# A minibinder interface on a DUF6894 domain

## The covered surface

The binder covers an exposed β-strand of the DUF6894 domain-containing protein from Bosea sp. PAMC 26642, together with the helical surfaces beside it. One of these mixes polar and nonpolar side chains, while the other, near the C-terminus, is largely aliphatic. All structures and binding effects described here come from computation rather than measurement.

Target sequence: MPKFYFTTDNGKVVDADDEGVELPDYIAAKDEAQNALVDIIRERLPNGEHADFKVEVQDETGDAIYLALMKFEAGNPKEKATMDQQAIDEAVADVAAAINSMGQSALR

Starting binder, 69 residues: SPNELRISGSIERIRVKGRDVVRIQVEVVFRGYLVRSILQLIDDGIPESTALALQSELADIAVSVVRAN

The binder's third strand pairs with the target strand through backbone hydrogen bonds running from target Leu67 to Gly75. Its first strand meets target Val95, Ala96 and Ile99 on the C-terminal helix, and its own helix lies against target Gln34, Ile41 and Arg42. Each trial makes substitutions in the template, meaning the best binder so far, and is judged against it.

## The paired strand and its flanks

Trial 1 changes isoleucine 46 to asparagine, which is predicted to be strongly deleterious. Ile46 sits in a loop and only grazes target Gln34 and Tyr66, yet the variant cannot be placed reliably on the target. Such light contacts do not explain the loss.

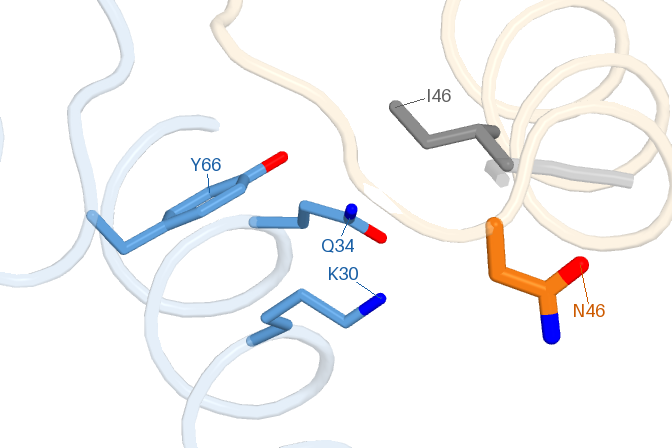
Isoleucine 46 to asparagine, overlaid on the template pose, with the old side chain gray, the new one orange and target Lys30, Gln34 and Tyr66 blue. These views use one predicted model apiece and draw its polar contacts as dashes; the discussion ignores those that don't recur across predictions.

In trial 2, valine 16 to threonine accompanies leucine 39 to methionine, and computed binding goes down sharply. In the template, Val16 rests on target Val95, Ala96 and Ile99, and Leu39 reaches from the paired strand to target Met70. The variant has no dependable binding mode. A hydroxyl may suit the aliphatic patch poorly, but either substitution could be responsible.

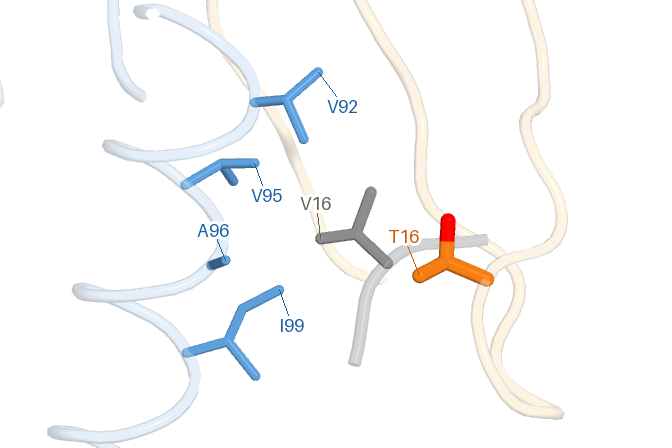
Valine 16 to threonine, overlaid near target Val95, Ala96 and Ile99.

Trial 3 combines glutamine 25 to histidine with leucine 54 to methionine and is predicted to be highly deleterious. Gln25, on the second strand, brushes target Ile88, while Leu54, on the helix, lies against target Gln34. The variant's placement is uncertain. Flexible methionine might seat the helix less well than leucine, although its effect is not isolated here.

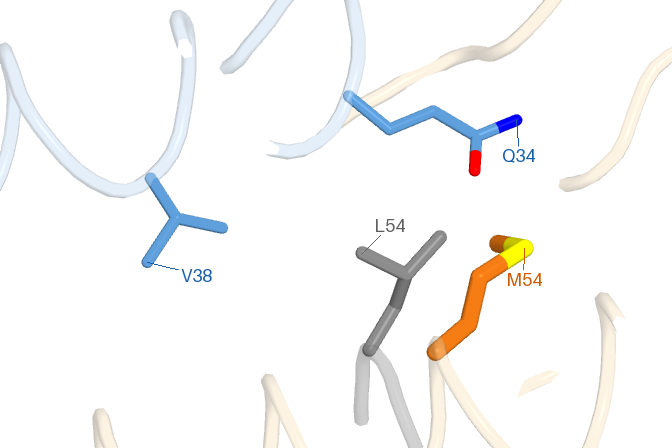
Leucine 54 to methionine, overlaid near target Gln34 and Val38.

With isoleucine 42 to tyrosine and isoleucine 46 to threonine, in trial 4, computed binding goes down steeply. Ile42 pairs with the backbone of target Leu67 and fits among target Tyr66, Leu67 and Ile99, whereas Ile46 is peripheral. No convincing complex emerges, perhaps because the ring crowds this end of the strand or because the loop needs its isoleucine.

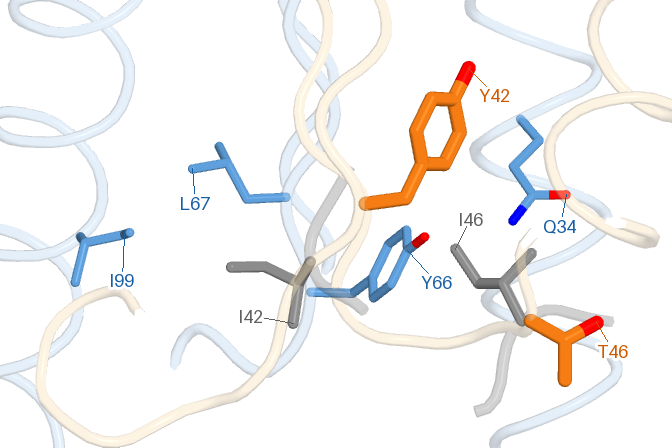
Isoleucine 42 to tyrosine and isoleucine 46 to threonine, overlaid near target Gln34, Tyr66, Leu67 and Ile99.

Tyrosine 33 to histidine, in trial 5, is predicted to be neutral. At the other end of the paired strand, Tyr33 leans on target Ala74. Histidine instead skims target Gly75 and Pro77, while binder Lys17 gains contact with target Asn100. This edge appears to tolerate a smaller ring, but the template keeps tyrosine.

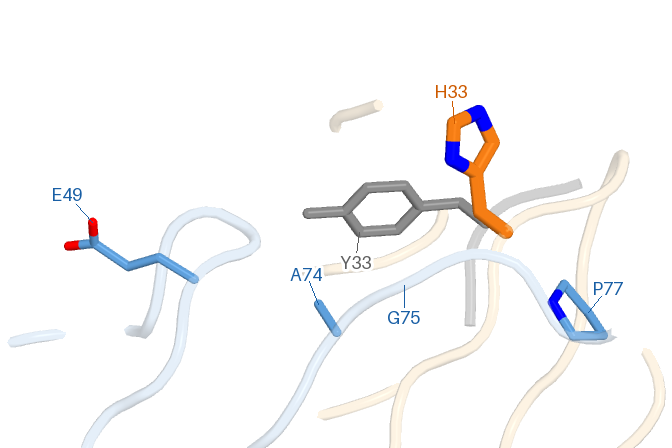
Tyrosine 33 to histidine beside target Ala74, Gly75 and Pro77.

Trial 6 introduces glutamine 25 to phenylalanine and leucine 39 to proline, and computed binding goes far down. The template's Gln25 scarcely reaches the target and its Leu39 covers target Met70, but the variant's contacts cannot be assigned. Proline lacks an amide hydrogen and tends to disrupt strands, making it a plausible, though unproven, cause.

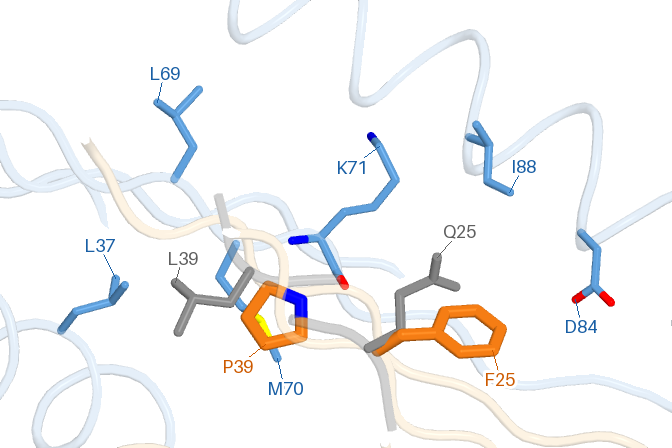
Leucine 39 to proline and glutamine 25 to phenylalanine, overlaid near target Leu37, Met70 and Ile88.

Arginine 36 to histidine and glutamine 40 to arginine, together in trial 7, are predicted to be strongly deleterious. On the paired strand, Arg36 forms salt bridges with target Glu73 and Asp84, and Gln40 lies against target Ala91 and Val95. The variant finds no reliable position. It removes a positive charge from acidic partners and adds one beside nonpolar residues, and either could be costly.

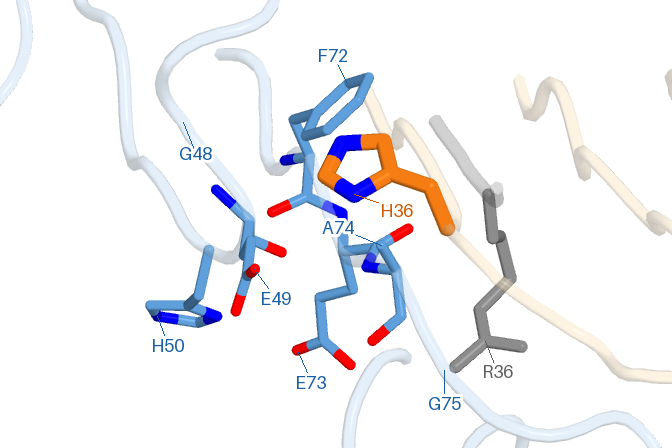
Arginine 36 to histidine, overlaid near target Phe72, Glu73 and Ala74.

## The strand beside the C-terminal helix

Trial 8 changes isoleucine 42 to phenylalanine, and computed binding goes down. The backbone pairing with target Leu67 survives and the ring reaches target Val95 and Ala96, but the hydrogen bond to target Tyr66 disappears. Binder Val16 also loses target Val95 and Ile99, and binder Lys17 loses target Ala96. The larger side chain seems to gain its contacts by displacing its neighbours.

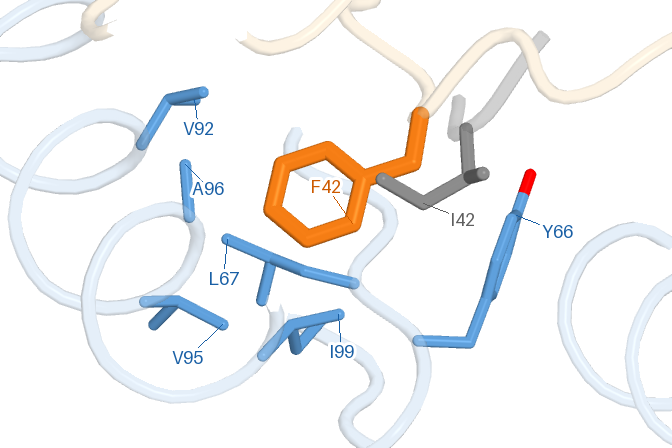
Isoleucine 42 to phenylalanine among target Tyr66, Leu67, Val95 and Ile99.

In trial 9, glutamine 40 to methionine with isoleucine 46 to valine is predicted to be severely deleterious. Methionine cannot reproduce the hydrogen bond from Gln40 to the backbone of target Ala91, and valine shortens a loop residue with little target contact. Without a trustworthy model of the complex, the cause remains open.

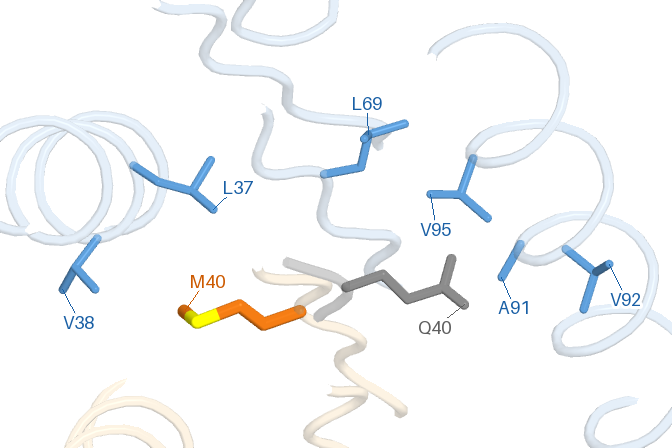
Glutamine 40 to methionine, overlaid near target Leu69, Ala91 and Val95.

In trial 10, glutamine 40 to histidine is predicted to be beneficial. His40 keeps the backbone pairing with target Leu69 and the packing against target Ala91 and Val95. The hydrogen bond to Ala91 is lost, as is the contact of binder Val65 with target Leu45, so neither appears essential. The flat, mostly uncharged ring may fit the helix better, though no new contact shows this. This variant becomes the template.

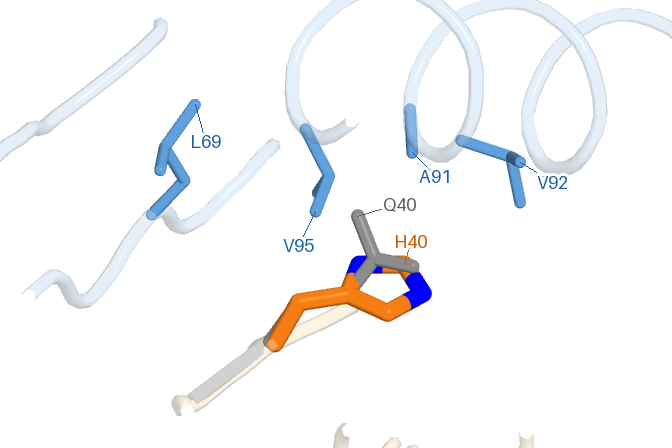
Glutamine 40 to histidine beside target Leu69, Ala91 and Val95.

## The rim and the centre

Trial 11 joins tyrosine 33 to asparagine with leucine 54 to tyrosine, and computed binding goes down sharply. Asn33 gives up the ring's contacts with target Ala74 and Gly75, while Tyr54 stays against target Gln34 and adds a hydrogen bond to it. Binder Arg36 loses its salt bridge to target Glu73, and binder Lys17 leaves target Ile99. These losses apparently outweigh the new bond.

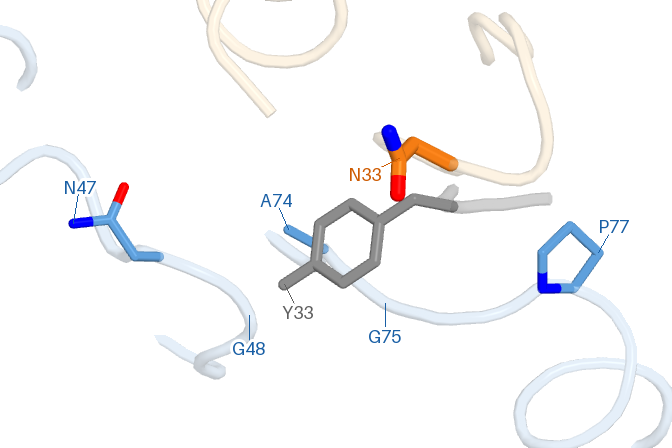
Tyrosine 33 to asparagine near target Ala74, Gly75 and Pro77.

Arginine 23 to glutamine, in trial 12, leaves computed binding essentially unchanged. Both side chains, projecting from the second strand, only graze target Ile88 and Val92, so the charge seems to matter little. Binder Val65 regains target Leu45 without evident benefit, and the substitution is not kept.

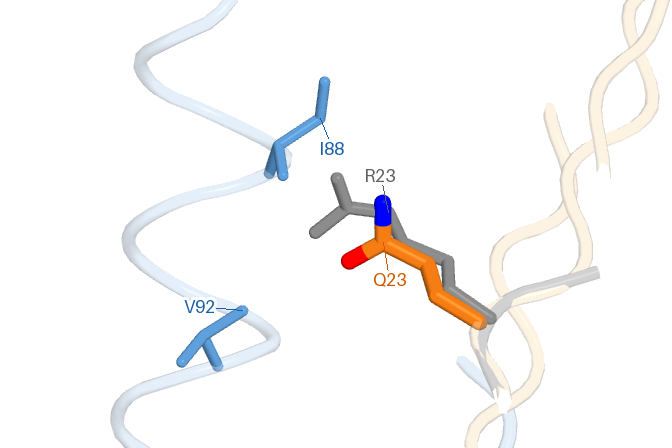
Arginine 23 to glutamine near target Ile88 and Val92.

Trial 13, histidine 40 to glutamate, is predicted to be strongly deleterious. Glu40 retains the contacts with target Leu69, Ala91 and Val95, and binder Val65 recovers target Leu45, so contacts alone do not account for the result. A likely explanation is the cost of drawing a carboxylate out of water onto a nonpolar surface without a compensating charge.

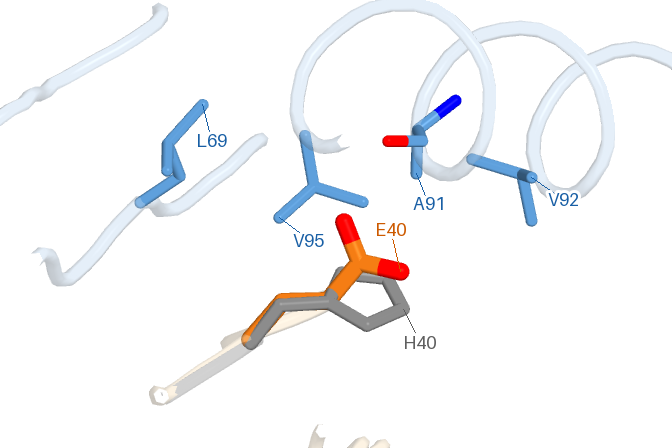
Histidine 40 to glutamate beside target Leu69, Ala91 and Val95.

When trial 14 combines histidine 40 to glutamine with leucine 54 to methionine, computed binding goes far down. Gln40 restores the hydrogen bond to target Ala91, and Met54 still meets target Gln34. Binder Ile38 gains target Ala91, while binder Leu39 loses target Leu37. The reversion undoes the gain of trial 10, and the size of the drop suggests that methionine adds a cost of its own.

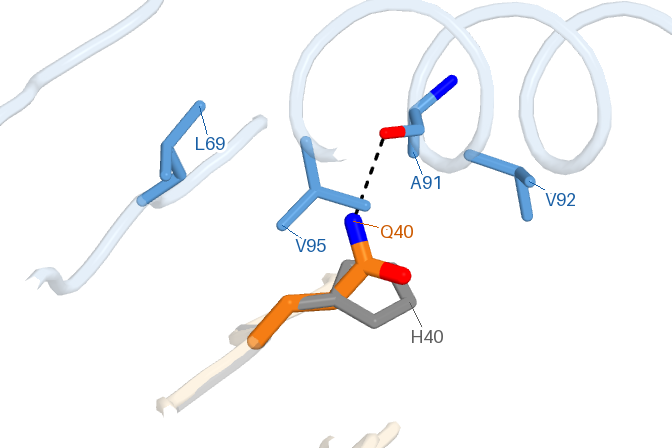
Histidine 40 to glutamine beside target Leu69, Ala91 and Val95.

## Nonpolar contacts of the strand and helix

Leucine 39 to asparagine and aspartate 60 to arginine, in trial 15, are predicted to be highly deleterious. In the template, Leu39 nestles against target Leu37 and Met70, and Asp60 on the helix lightly touches target Arg42. The variant cannot be positioned with confidence. An amide in a nonpolar site and repulsion between arginines are both plausible causes.

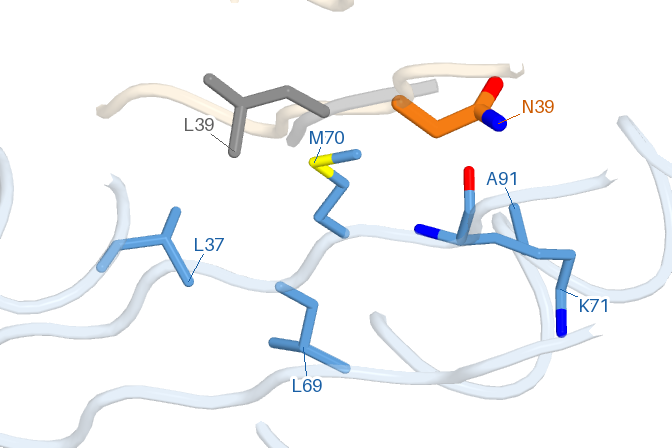
Leucine 39 to asparagine, overlaid near target Leu37 and Met70.

Trial 16 changes isoleucine 42 to tyrosine alone, and computed binding goes down steeply. Tyr42 holds on to target Leu67 but trades target Tyr66 and Ile99 for Met102, and the salt bridge from binder Arg36 to target Glu73 is lost. Taken with trial 8, this suggests that the site suits a compact, branched side chain better than an aromatic ring.

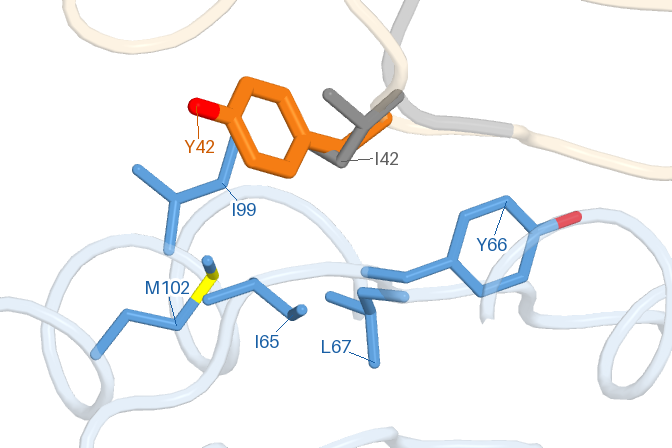
Isoleucine 42 to tyrosine among target Tyr66, Leu67, Ile99 and Met102.

In trial 17, arginine 15 to lysine with isoleucine 61 to threonine is predicted to be strongly deleterious. Arg15, on the first strand, has no lasting target contact, whereas Ile61 braces the binder helix against target Ile41 and Arg42. The variant's binding mode is unresolved. Weaker packing by the smaller, polar threonine is the likelier cause, though the substitutions are not tested separately.

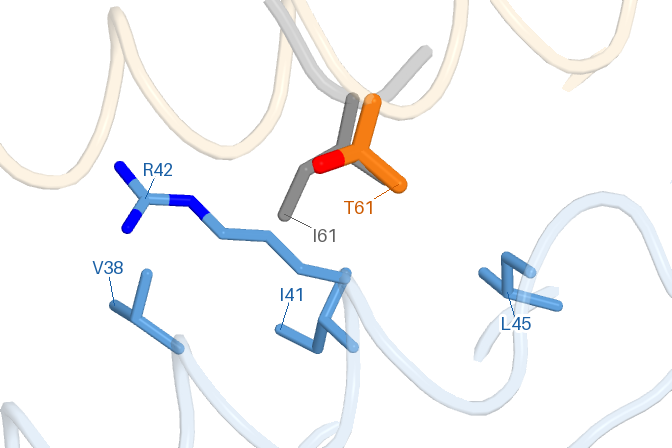
Isoleucine 61 to threonine near target Val38, Ile41, Arg42 and Leu45.

Trial 18 combines glutamine 25 to arginine with serine 37 to methionine, and computed binding goes up. On the paired strand, Ser37 touches target Met70, while Met37 also reaches target Phe72. Position 25 shifts its glancing contact from target Ile88 to Asp84. Binder Ile42 gains target Val95 and binder Asp44 gains hydrogen bonds to target Gln34 and Tyr66, although binder Leu39 loses target Leu37. Fuller nonpolar packing and a favorable charge near the aspartate may each contribute, and both substitutions enter the template.

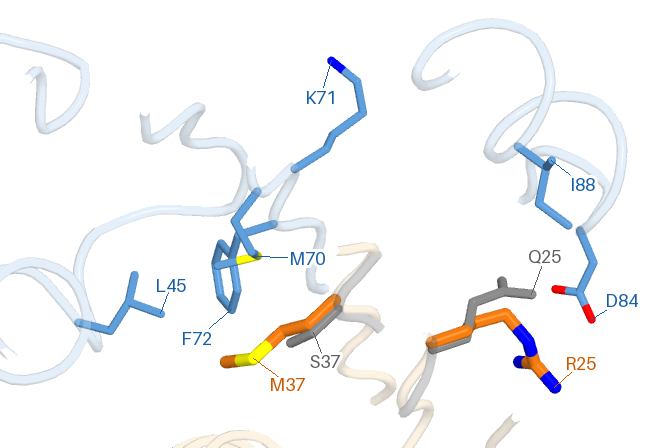
Serine 37 to methionine and glutamine 25 to arginine near target Met70, Phe72, Asp84 and Ile88.

Histidine 40 to glutamate with serine 64 to alanine, in trial 19, is predicted to be deleterious. Glu40 keeps the histidine's contacts, and helix position 64 has no steady target partner before or after. Binder Ile42 moves from target Val95 to Tyr66, and binder Asp44 exchanges its hydrogen bonds to target Gln34 and Tyr66 for bonding to target Tyr26. As in trial 13, a poorly solvated charge is the probable burden, but an effect of alanine cannot be excluded.

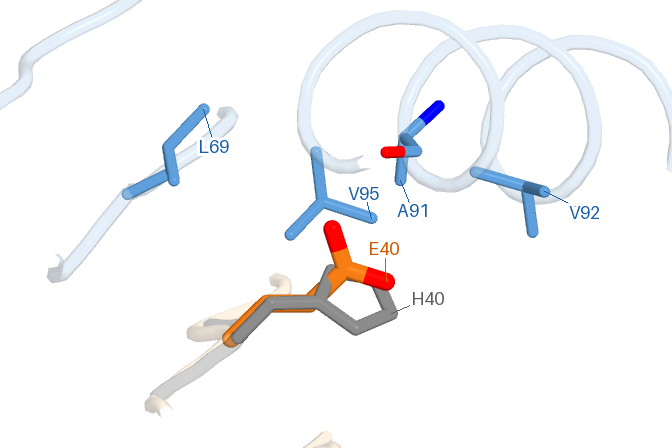
Histidine 40 to glutamate near target Leu69, Ala91, Val92 and Val95.

## The interface as a whole

The best design is that of trial 18, carrying glutamine 25 to arginine, serine 37 to methionine and glutamine 40 to histidine. Its predicted binding is far better than that of the starting binder, and its interface is modelled with confidence.

Final sequence: SPNELRISGSIERIRVKGRDVVRIRVEVVFRGYLVRMILHLIDDGIPESTALALQSELADIAVSVVRAN

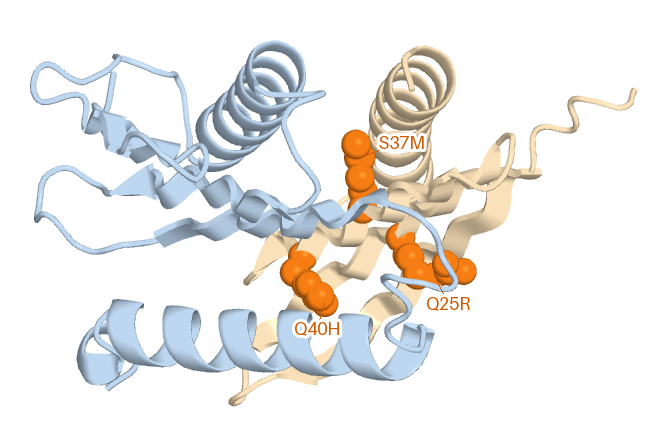
The final complex, with the target pale blue, the binder pale orange and the substituted side chains as orange spheres.

The predictions favor a binder that pairs an unbroken strand with target residues 67 to 75 and covers the nonpolar surface on either side. Along that strand, the favored arrangement has arginine at 36 for target Glu73 and Asp84, methionine at 37 and leucine at 39 around target Met70, histidine at 40 against target Ala91 and Val95, and isoleucine at 42 between target Leu67 and Ile99. Positions 40 and 42 have the clearest evidence, because each is varied alone, whereas Met37 shares its credit with Arg25.

Around the strand, the predictions support keeping a ring at binder position 33 and aliphatic side chains at 16, 46, 54 and 61, although much of that evidence comes from paired substitutions. They disfavor glutamate at 40, aromatic rings at 42 and asparagine at 46 and, less directly, proline in the paired strand or polar replacements for the nonpolar side chains that rest on the target.